Mutations in a nanobody against a BrnT family toxin

Target, a BrnT family toxin: MPYSYIFSWDSNKAIINERKHKVTFEIASQVFKDPNALTIFDDENSVDEERWITLGRVKPKGLLLVIHTYLEYNAEQSLIRIISARKATKRETNDYQGDLR

Starting nanobody, numbered sequentially rather than by an antibody scheme: QVQLVESGGGLVQAGGSLRLSCAASGSTSRLAIMGWYRQAPGKQRELVAAIIGPDRTLYADSVKGRFTISRGNAKNTVYLQMNSLSVEDTAVYYCAANRVFSQRGLVREEYYDYWGQGTQVTVSS

Predicted structure:
């Protein structure tokens, strides 16, 4: 069985995020299908729980930046709780493209 | 910035066990991926095992069931427990890591920015 993710989120945060950033968490979850998605630990916001940042491409929305948790579930699955999502900035787009080389 | 230091290599008889350690120094950030590569004489360097994010693990088929990668209590510390060793496991073992991981880049050594000096594991009959 290929490695996969189980997604969750707070429904109120999803509504606020969509209003503010015009990105649904349903769409945001698709960044994890991008084999070139980049993931880094979020040092600044990992206070009471480990938070991660994933930058990935979602068609047709483009490149998204997603802040999430990242917890093991079993050998083939991880639990991802989405906290916020937005479109990538120009700098973040350059970082993504540079890493593809 | 980040320096990786391996320890625990040595000479062991076939069927025996060794535990390798790797610790990162100089880093204040959690490394998104840490793992082990090995290179036997005359062969290309190959991925042995990696730990991704909090606890996701990945193993080469040749070591699955015999080797276990795990985190230590100290930040950016990993271990490789190697059981049921055979002569084919003889190699220099390198700790490797990166601040960022990509699913496409998990096994590609060019996506690991930090490398240790290597520790020799020799398995004798």
């Amino acid at each position: 069985m290929p490695y996969s993710y189980i997604f969750s989120w707070d429904s109120n945060k999803a509504i606020i995020n969509e209003r503010k950033h015009k990105v649904t968490f349903e769409i945001a979850s698709q960044v994890f299908k991008d084999p070139n998605a980049l993931t880094i630990f979020d040092d600044e916001n990992s206070v009471d729980e480990e938070r991660w940042i994933t930058l990935g491409r979602v068609k047709p929305k483009g490149l998204l930046l997603v802040i999430h948790t990242y917890l093991e579930y079993n050998a083939e699955q991880s639990l991802i709780r989405i906290i916020s999502a937005r479109k990538a900035t120009k700098r973040e787009t350059n970082d993504y493209q540079g890493d593809l080389r | 910035q980040v320096q990786l230091v391996e320890s625990g290599g040595g000479l062991v008889q076939a069927g025996g066990s060794l535990r390798l350690s790797c610790a990162a120094s100089g880093s204040t950030s959690r490394l998104a991926i840490m793992g082990w590569y090995r290179q036997a004489p005359g062969k290309q360097r190959e991925l042995v095992a990696a730990i991704i994010g909090p606890d996701r693990t990945l193993y080469a088929d040749s070591v699955k069931g015999r080797f276990t990668i795990s985190r230590g209590n100290a930040k950016n510390t990993v271990y490789l427990q190697m059981n049921s060793l055979s002569v084919e496991d003889t190699a220099v073992y390198y700790c490797a890591a990166n601040r960022v991981f990509s699913q496409r880049g998990l096994v590609r050594e060019e996506y690991y920015d930090y490398w240790g000096q290597g520790t020799q594991v020799t398995v004798s009959s």

All structures and outcomes here are computed predictions, and none has been tested by experiment.

Round 1 made R99L in the nanobody's CDR3, where the arginine only grazed target T39, I40 and F41. The mutation was predicted to be beneficial and gave the current lead. L99 settled against target I40, while binder S102 gained contact with target N36 and binder Y111 with target R101. A compact hydrocarbon side chain probably suited the nonpolar I40 better than a charged one.

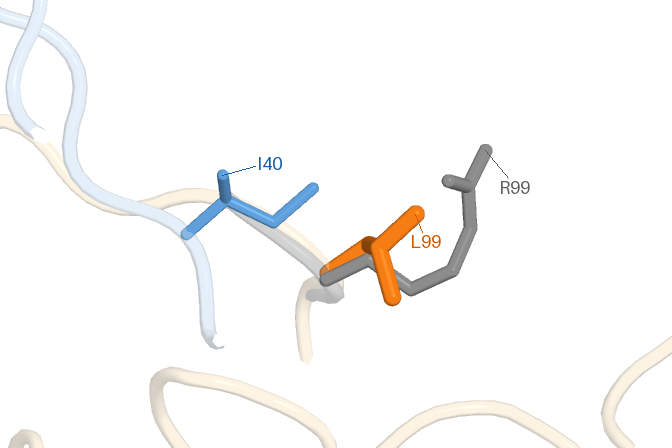
R99L beside target I40, with the old side chain gray, the new one orange and target residues blue. Each close-up shows one of several predicted models, with close polar atoms joined by dashes; only those that persist from model to model count as bonds in the text.

Round 2 tried S102V in CDR3, replacing a serine that rested on target N36. Predicted binding was greatly reduced, and serine stayed. The valine touched target N36 and L38, and binder R56 gained a hydrogen bond to target Y5, but binder R104 lost its bond to N36. A branched, nonpolar residue may have disturbed this polar stretch.

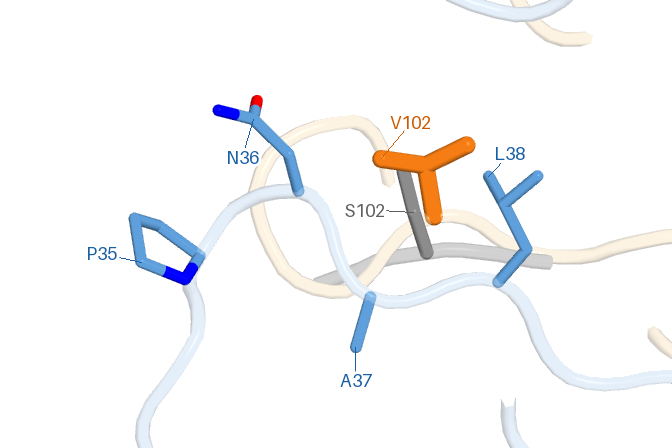
S102V with target P35, N36, A37 and L38.

Round 3 introduced P54L in CDR2, where proline lay against target W52 and Y70. This was computed to be strongly unfavorable and was dropped. No reliable binding arrangement emerged. Proline's compact ring and restricted backbone may both matter for fitting the two aromatics.

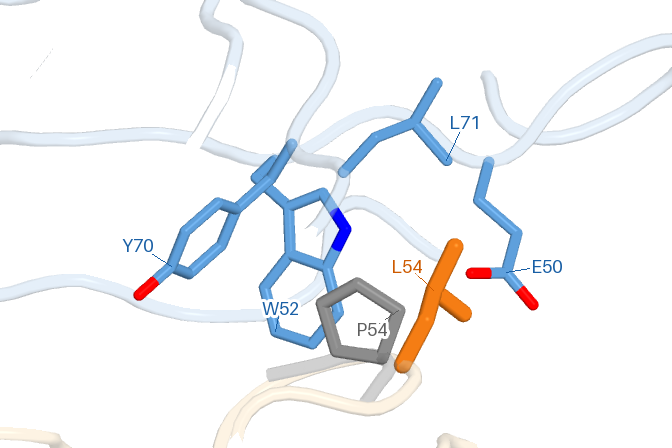
P54L overlaid on the lead's pose, near target W52 and Y70.

Round 4 tested D113G in CDR3, at an aspartate that formed a salt bridge with target R101. The mutation was expected to reduce affinity sharply and was not kept. Glycine made no stable contact, and the nanobody shifted: binder R30 left target W52, and binder E110 lost a backbone hydrogen bond to target R101. The charge pair seemed to help orient the whole binder.

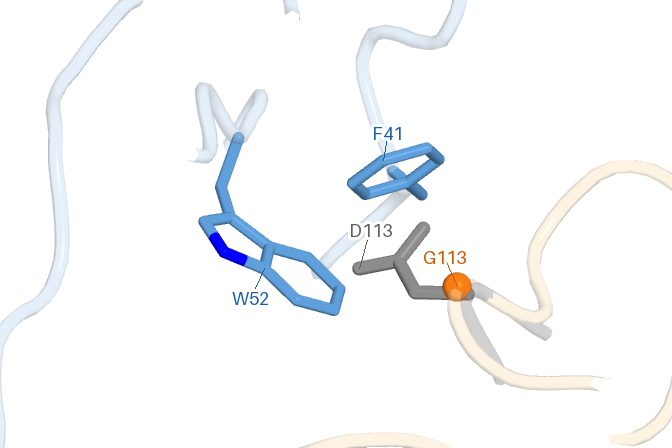
D113G with target F41 and W52, the earlier binder overlaid on the variant's pose.

Round 5 made F101S in CDR3. The phenylalanine contacted target T39 and Y70 and shared a backbone hydrogen bond with T39. Serine was predicted to be highly deleterious and was discarded. The variant could not be placed with confidence, suggesting that the backbone pairing needed support from the ring.

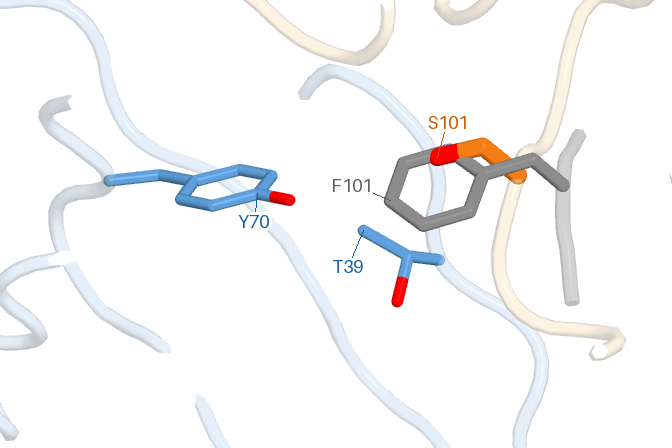
F101S overlaid on the lead's pose, near target T39 and Y70.

Round 6 tried D55Y in CDR2. The aspartate touched target E72 and hydrogen-bonded to its backbone, despite their like charges. Predicted binding was reduced, so aspartate remained. Tyrosine still touched E72 but lacked the hydrogen bond, and binder S102 and E110 lost their links to target N36 and R101, respectively. These losses apparently outweighed any relief from repulsion.

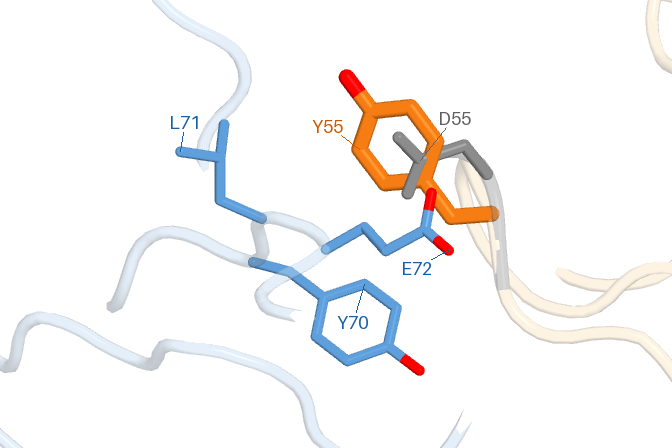
D55Y with target Y70, L71 and E72.

Round 7 introduced R30N in CDR1, where arginine lay along target F41 and W52 and formed a salt bridge with target E50. The change was computed to be very unfavorable and was set aside. It yielded no dependable pose. Asparagine, short and neutral, probably could neither cover the aromatics nor replace the charge pair.

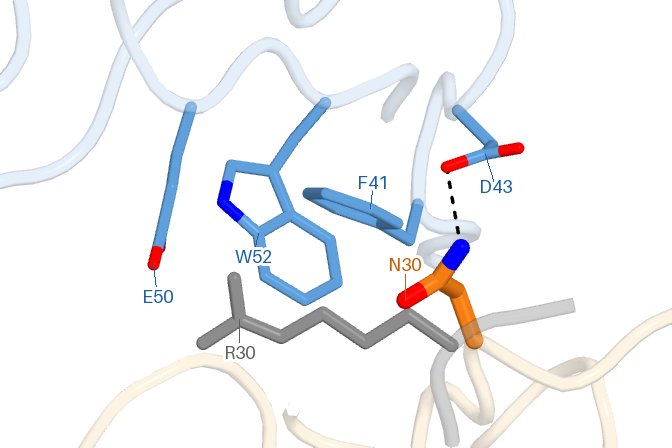
R30N with target F41, D43, E50 and W52.

Round 8 tested F101Q, again replacing the ring that met target T39 and Y70. Glutamine was expected to reduce affinity greatly, and the current lead stood. The binding mode was uncertain. Although longer than serine, a flexible polar amide seemed a poor substitute for an aromatic face.

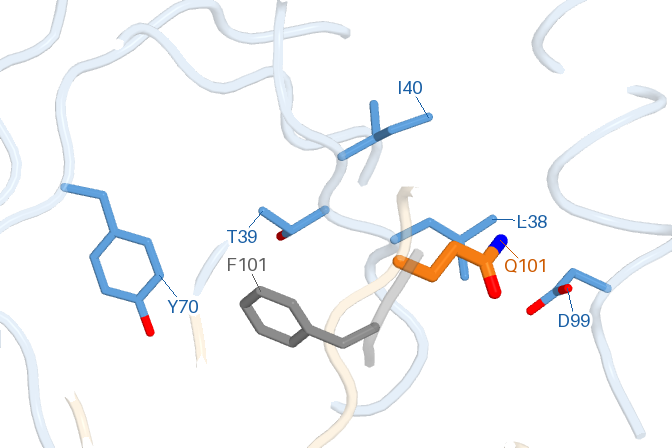
F101Q overlaid on the lead's pose, near target T39, I40 and Y70.

Round 9 made F101N at the same contact with target T39 and Y70. It was predicted to be strongly deleterious, and phenylalanine was retained. Once more, no well-defined complex formed in the prediction. Three polar replacements had now fared alike, pointing to a need for a large hydrophobic side chain.

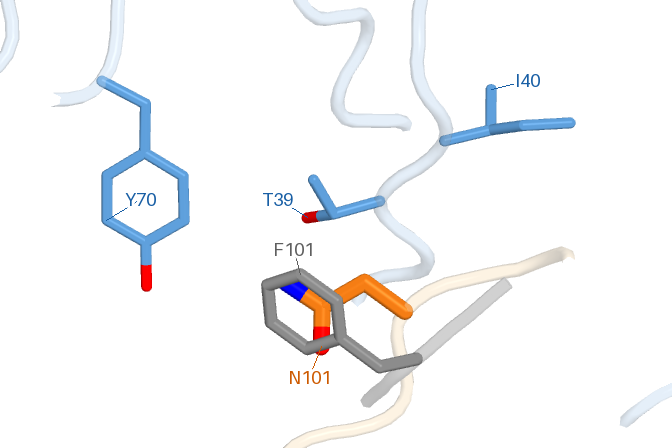
F101N overlaid on the lead's pose, near target T39, I40 and Y70.

Round 10 tried P54D at the proline facing target W52 and Y70. Predicted binding was reduced steeply, and the mutation was dropped. The nanobody's placement was unresolved. Beyond losing the proline ring, the variant may have suffered from putting a negative charge near the aromatics and target E50.

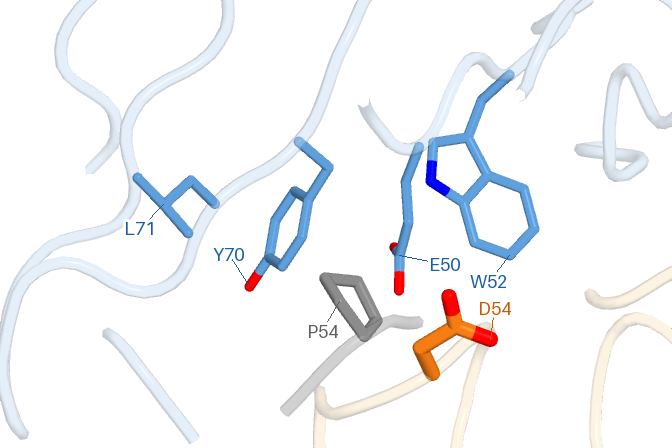
P54D with target E50, W52, Y70 and L71.

Round 11 introduced R104W in CDR3. The arginine shared a backbone hydrogen bond with target P35, and it touched and hydrogen-bonded to target N36. Tryptophan was computed to be highly unfavorable and was not adopted. No trustworthy pose resulted. Its broad, rigid ring may have been hard to accommodate where the two backbones met.

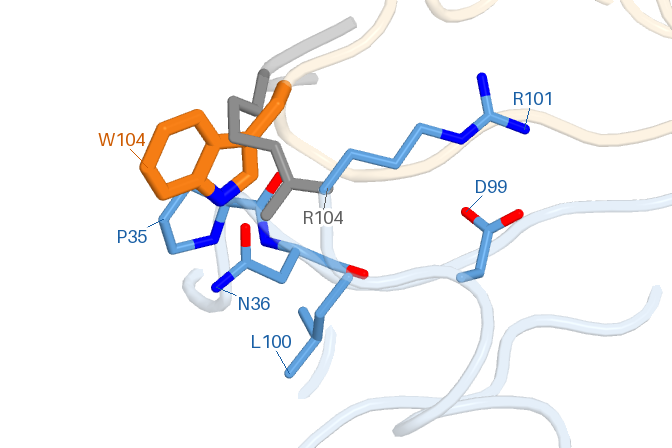
R104W overlaid on the lead's pose, near target P35 and N36.

Round 12 tested Q103W in CDR3. The glutamine hydrogen-bonded to target Y5, leaned on target P35 and paired with the P35 backbone. The mutation was expected to reduce affinity severely, so glutamine stayed. The complex could not be modelled reliably. Tryptophan probably gave up the amide's bond to Y5 while crowding the site.

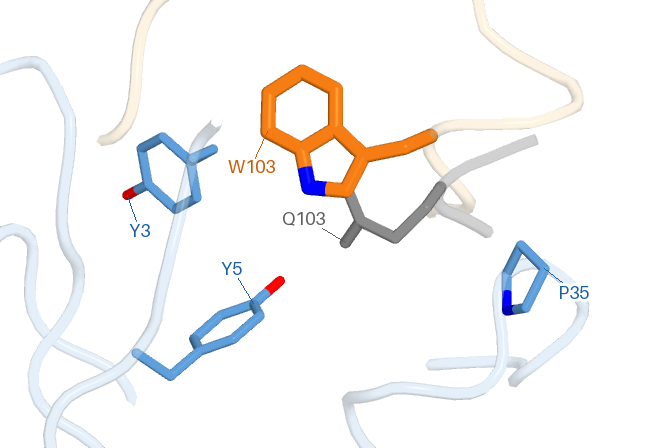
Q103W overlaid on the lead's pose, near target Y3, Y5 and P35.

Round 13 made R104S, at the arginine that bonded to target P35 and N36. Predicted binding was improved, and the mutation joined R99L in the current lead. Serine preserved both hydrogen bonds, added another to the P35 backbone and nestled against that proline. Given the tryptophan result, this target loop appeared to prefer a small hydrogen-bonding partner, with no need for positive charge.

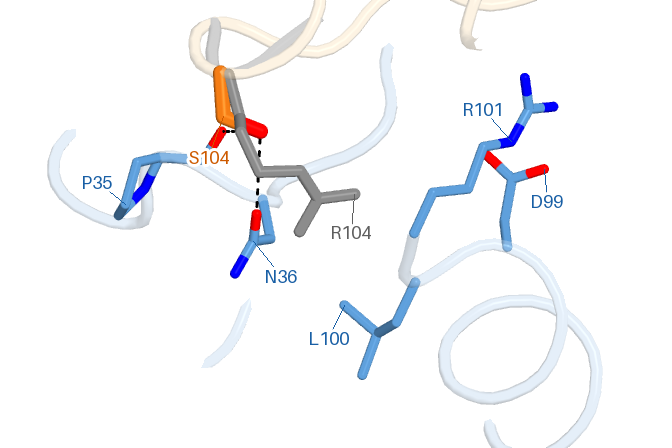
R104S with target P35 and N36.

Round 14 tried P54Y, replacing the proline next to target W52 and Y70. It was predicted to be markedly deleterious and was discarded. Tyrosine instead contacted target E50, with a backbone hydrogen bond. Binder R56 gained contacts with target Y5 and Y70, and binder S102 traded target N36 for P35, but binder F101 lost Y70. The new contacts apparently could not replace the original aromatic packing.

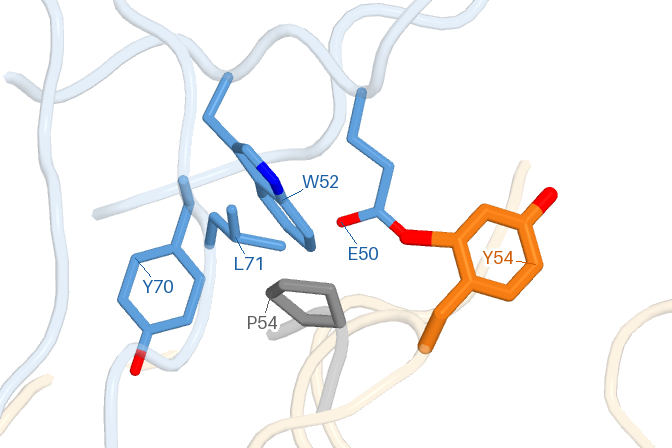
P54Y with target E50, W52, Y70 and L71.

Round 15 introduced V100I in CDR3, where valine sat against target L38 and I40. This was computed to be unfavorable and was not carried forward. Isoleucine kept both contacts and added target T39, while binder S102 exchanged its contact with target N36 for a hydrogen bond to the target P35 backbone. The contacts did not clearly explain the decline.

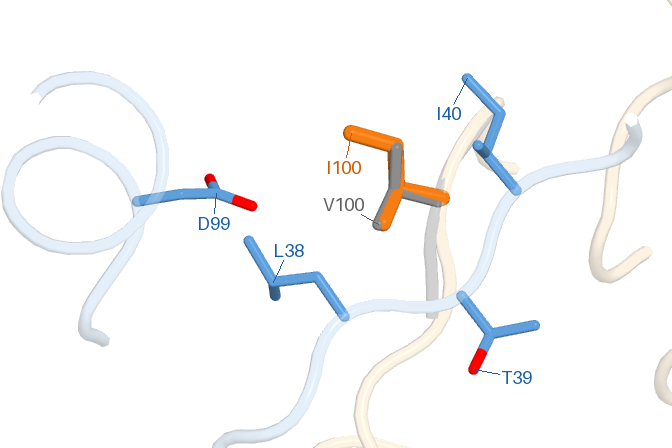
V100I with target L38, T39, I40 and D99.

Round 16 tested R56G in CDR2, at an arginine resting on target Y3. Predicted binding was much reduced, and arginine was kept. No convincing binding geometry remained. Glycine removed the side chain that met the tyrosine and may also have loosened the loop.

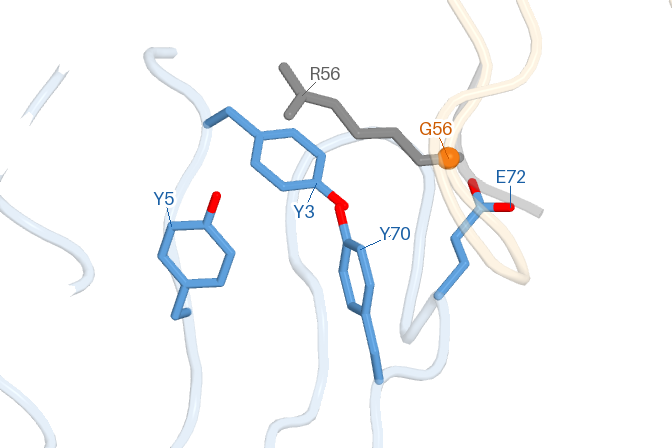
R56G overlaid on the lead's pose, near target Y3, Y5, Y70 and E72.

Round 17 made V100R, at the valine touching target L38 and I40. The mutation was expected to enhance affinity and entered the current lead. Arginine maintained both contacts and reached target D99 to form a salt bridge, although binder L99 lost its packing against I40. The arginine's hydrocarbon stem probably did the work of valine, while its tip supplied a charge pair that isoleucine could not.

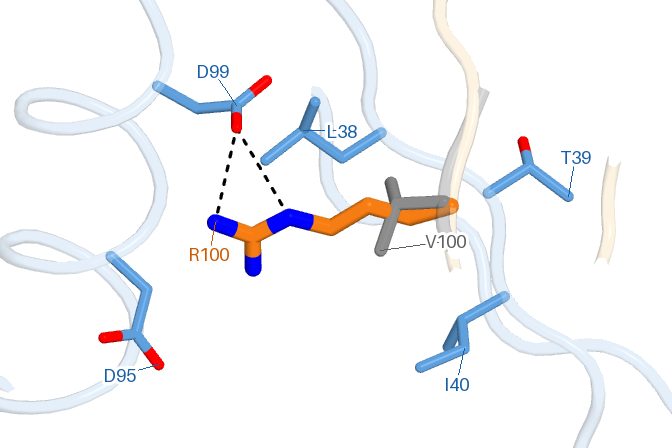
V100R with target L38, I40, D95 and D99.

Round 18 tried G53V in CDR2, where glycine made only glancing contact with target W52 and Y70. Valine was computed to be strongly unfavorable and was rejected. It pressed against both aromatics, but binder P54 lost W52, and binder D55 came near the like charge of target E72. Target D43 also lost a backbone hydrogen bond from binder R30 and a salt bridge with binder K75. The added bulk likely pushed neighboring residues out of position.

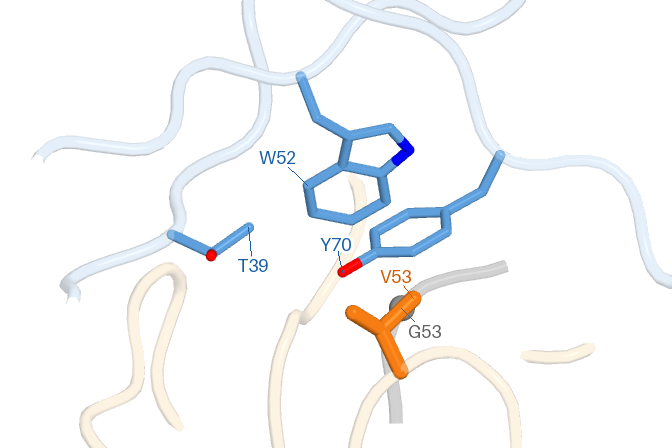
G53V with target T39, W52 and Y70.

Round 19 introduced P54G at the proline lying against target W52 and Y70. It was predicted to be highly deleterious, and proline remained. The variant had no credible pose. Since small, aliphatic, acidic and aromatic replacements all fared poorly, proline's particular shape and rigidity were probably what counted.

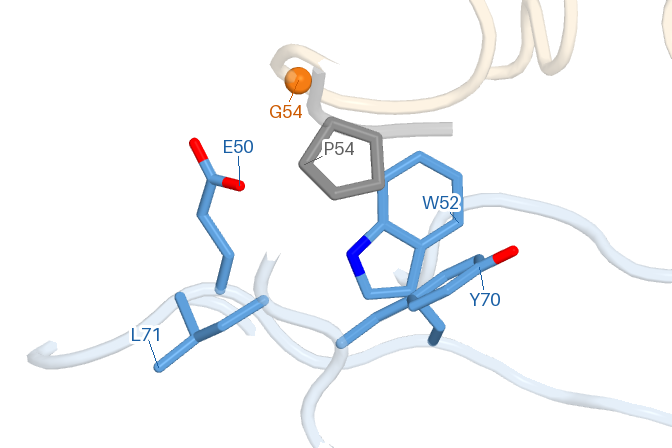
P54G overlaid on the lead's pose, near target W52 and Y70.

The best design overall carried R99L, V100R and R104S, all in CDR3. Its predicted binding was greatly improved over the starting nanobody, and its interface was modelled with confidence.

Final design: QVQLVESGGGLVQAGGSLRLSCAASGSTSRLAIMGWYRQAPGKQRELVAAIIGPDRTLYADSVKGRFTISRGNAKNTVYLQMNSLSVEDTAVYYCAANLRFSQSGLVREEYYDYWGQGTQVTVSS

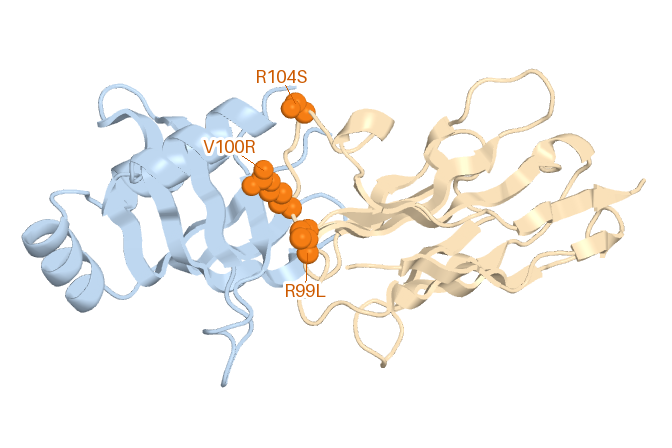
The final complex, with the target pale blue, the binder pale orange and side chains that differ from the start as orange spheres.

The predictions favored a binder that covered the target's exposed aromatics with closely fitting side chains. Binder F101 supplied a hydrophobic ring against target T39 and Y70, and binder P54 a compact, rigid one against target W52 and Y70, with glycine beside it at binder position 53. Long arginines suited binder position 56, against target Y3, and position 30, which spanned target F41 and W52 and paired with E50.

Around this core, the predictions favored complementary charges and short-range hydrogen bonds. Binder R100 covered target L38 and I40 while pairing with target D99, binder D113 paired with target R101, and the binder's framework K75, never itself varied, paired with target D43. The target's P35–N36 loop was best met by polar binder residues S102, Q103 and S104. Leucine was preferred to arginine at binder position 99, though its contact with target I40 did not persist.

The predictions disfavored replacing binder P54, putting polar residues in place of F101, shortening R30 or R56, and giving up the bonds made by D55 or D113. They also disfavored valine at binder positions 53 and 102 and tryptophan at 103 and 104. Extra local contact was not enough to improve predicted binding, particularly when established contacts nearby were displaced.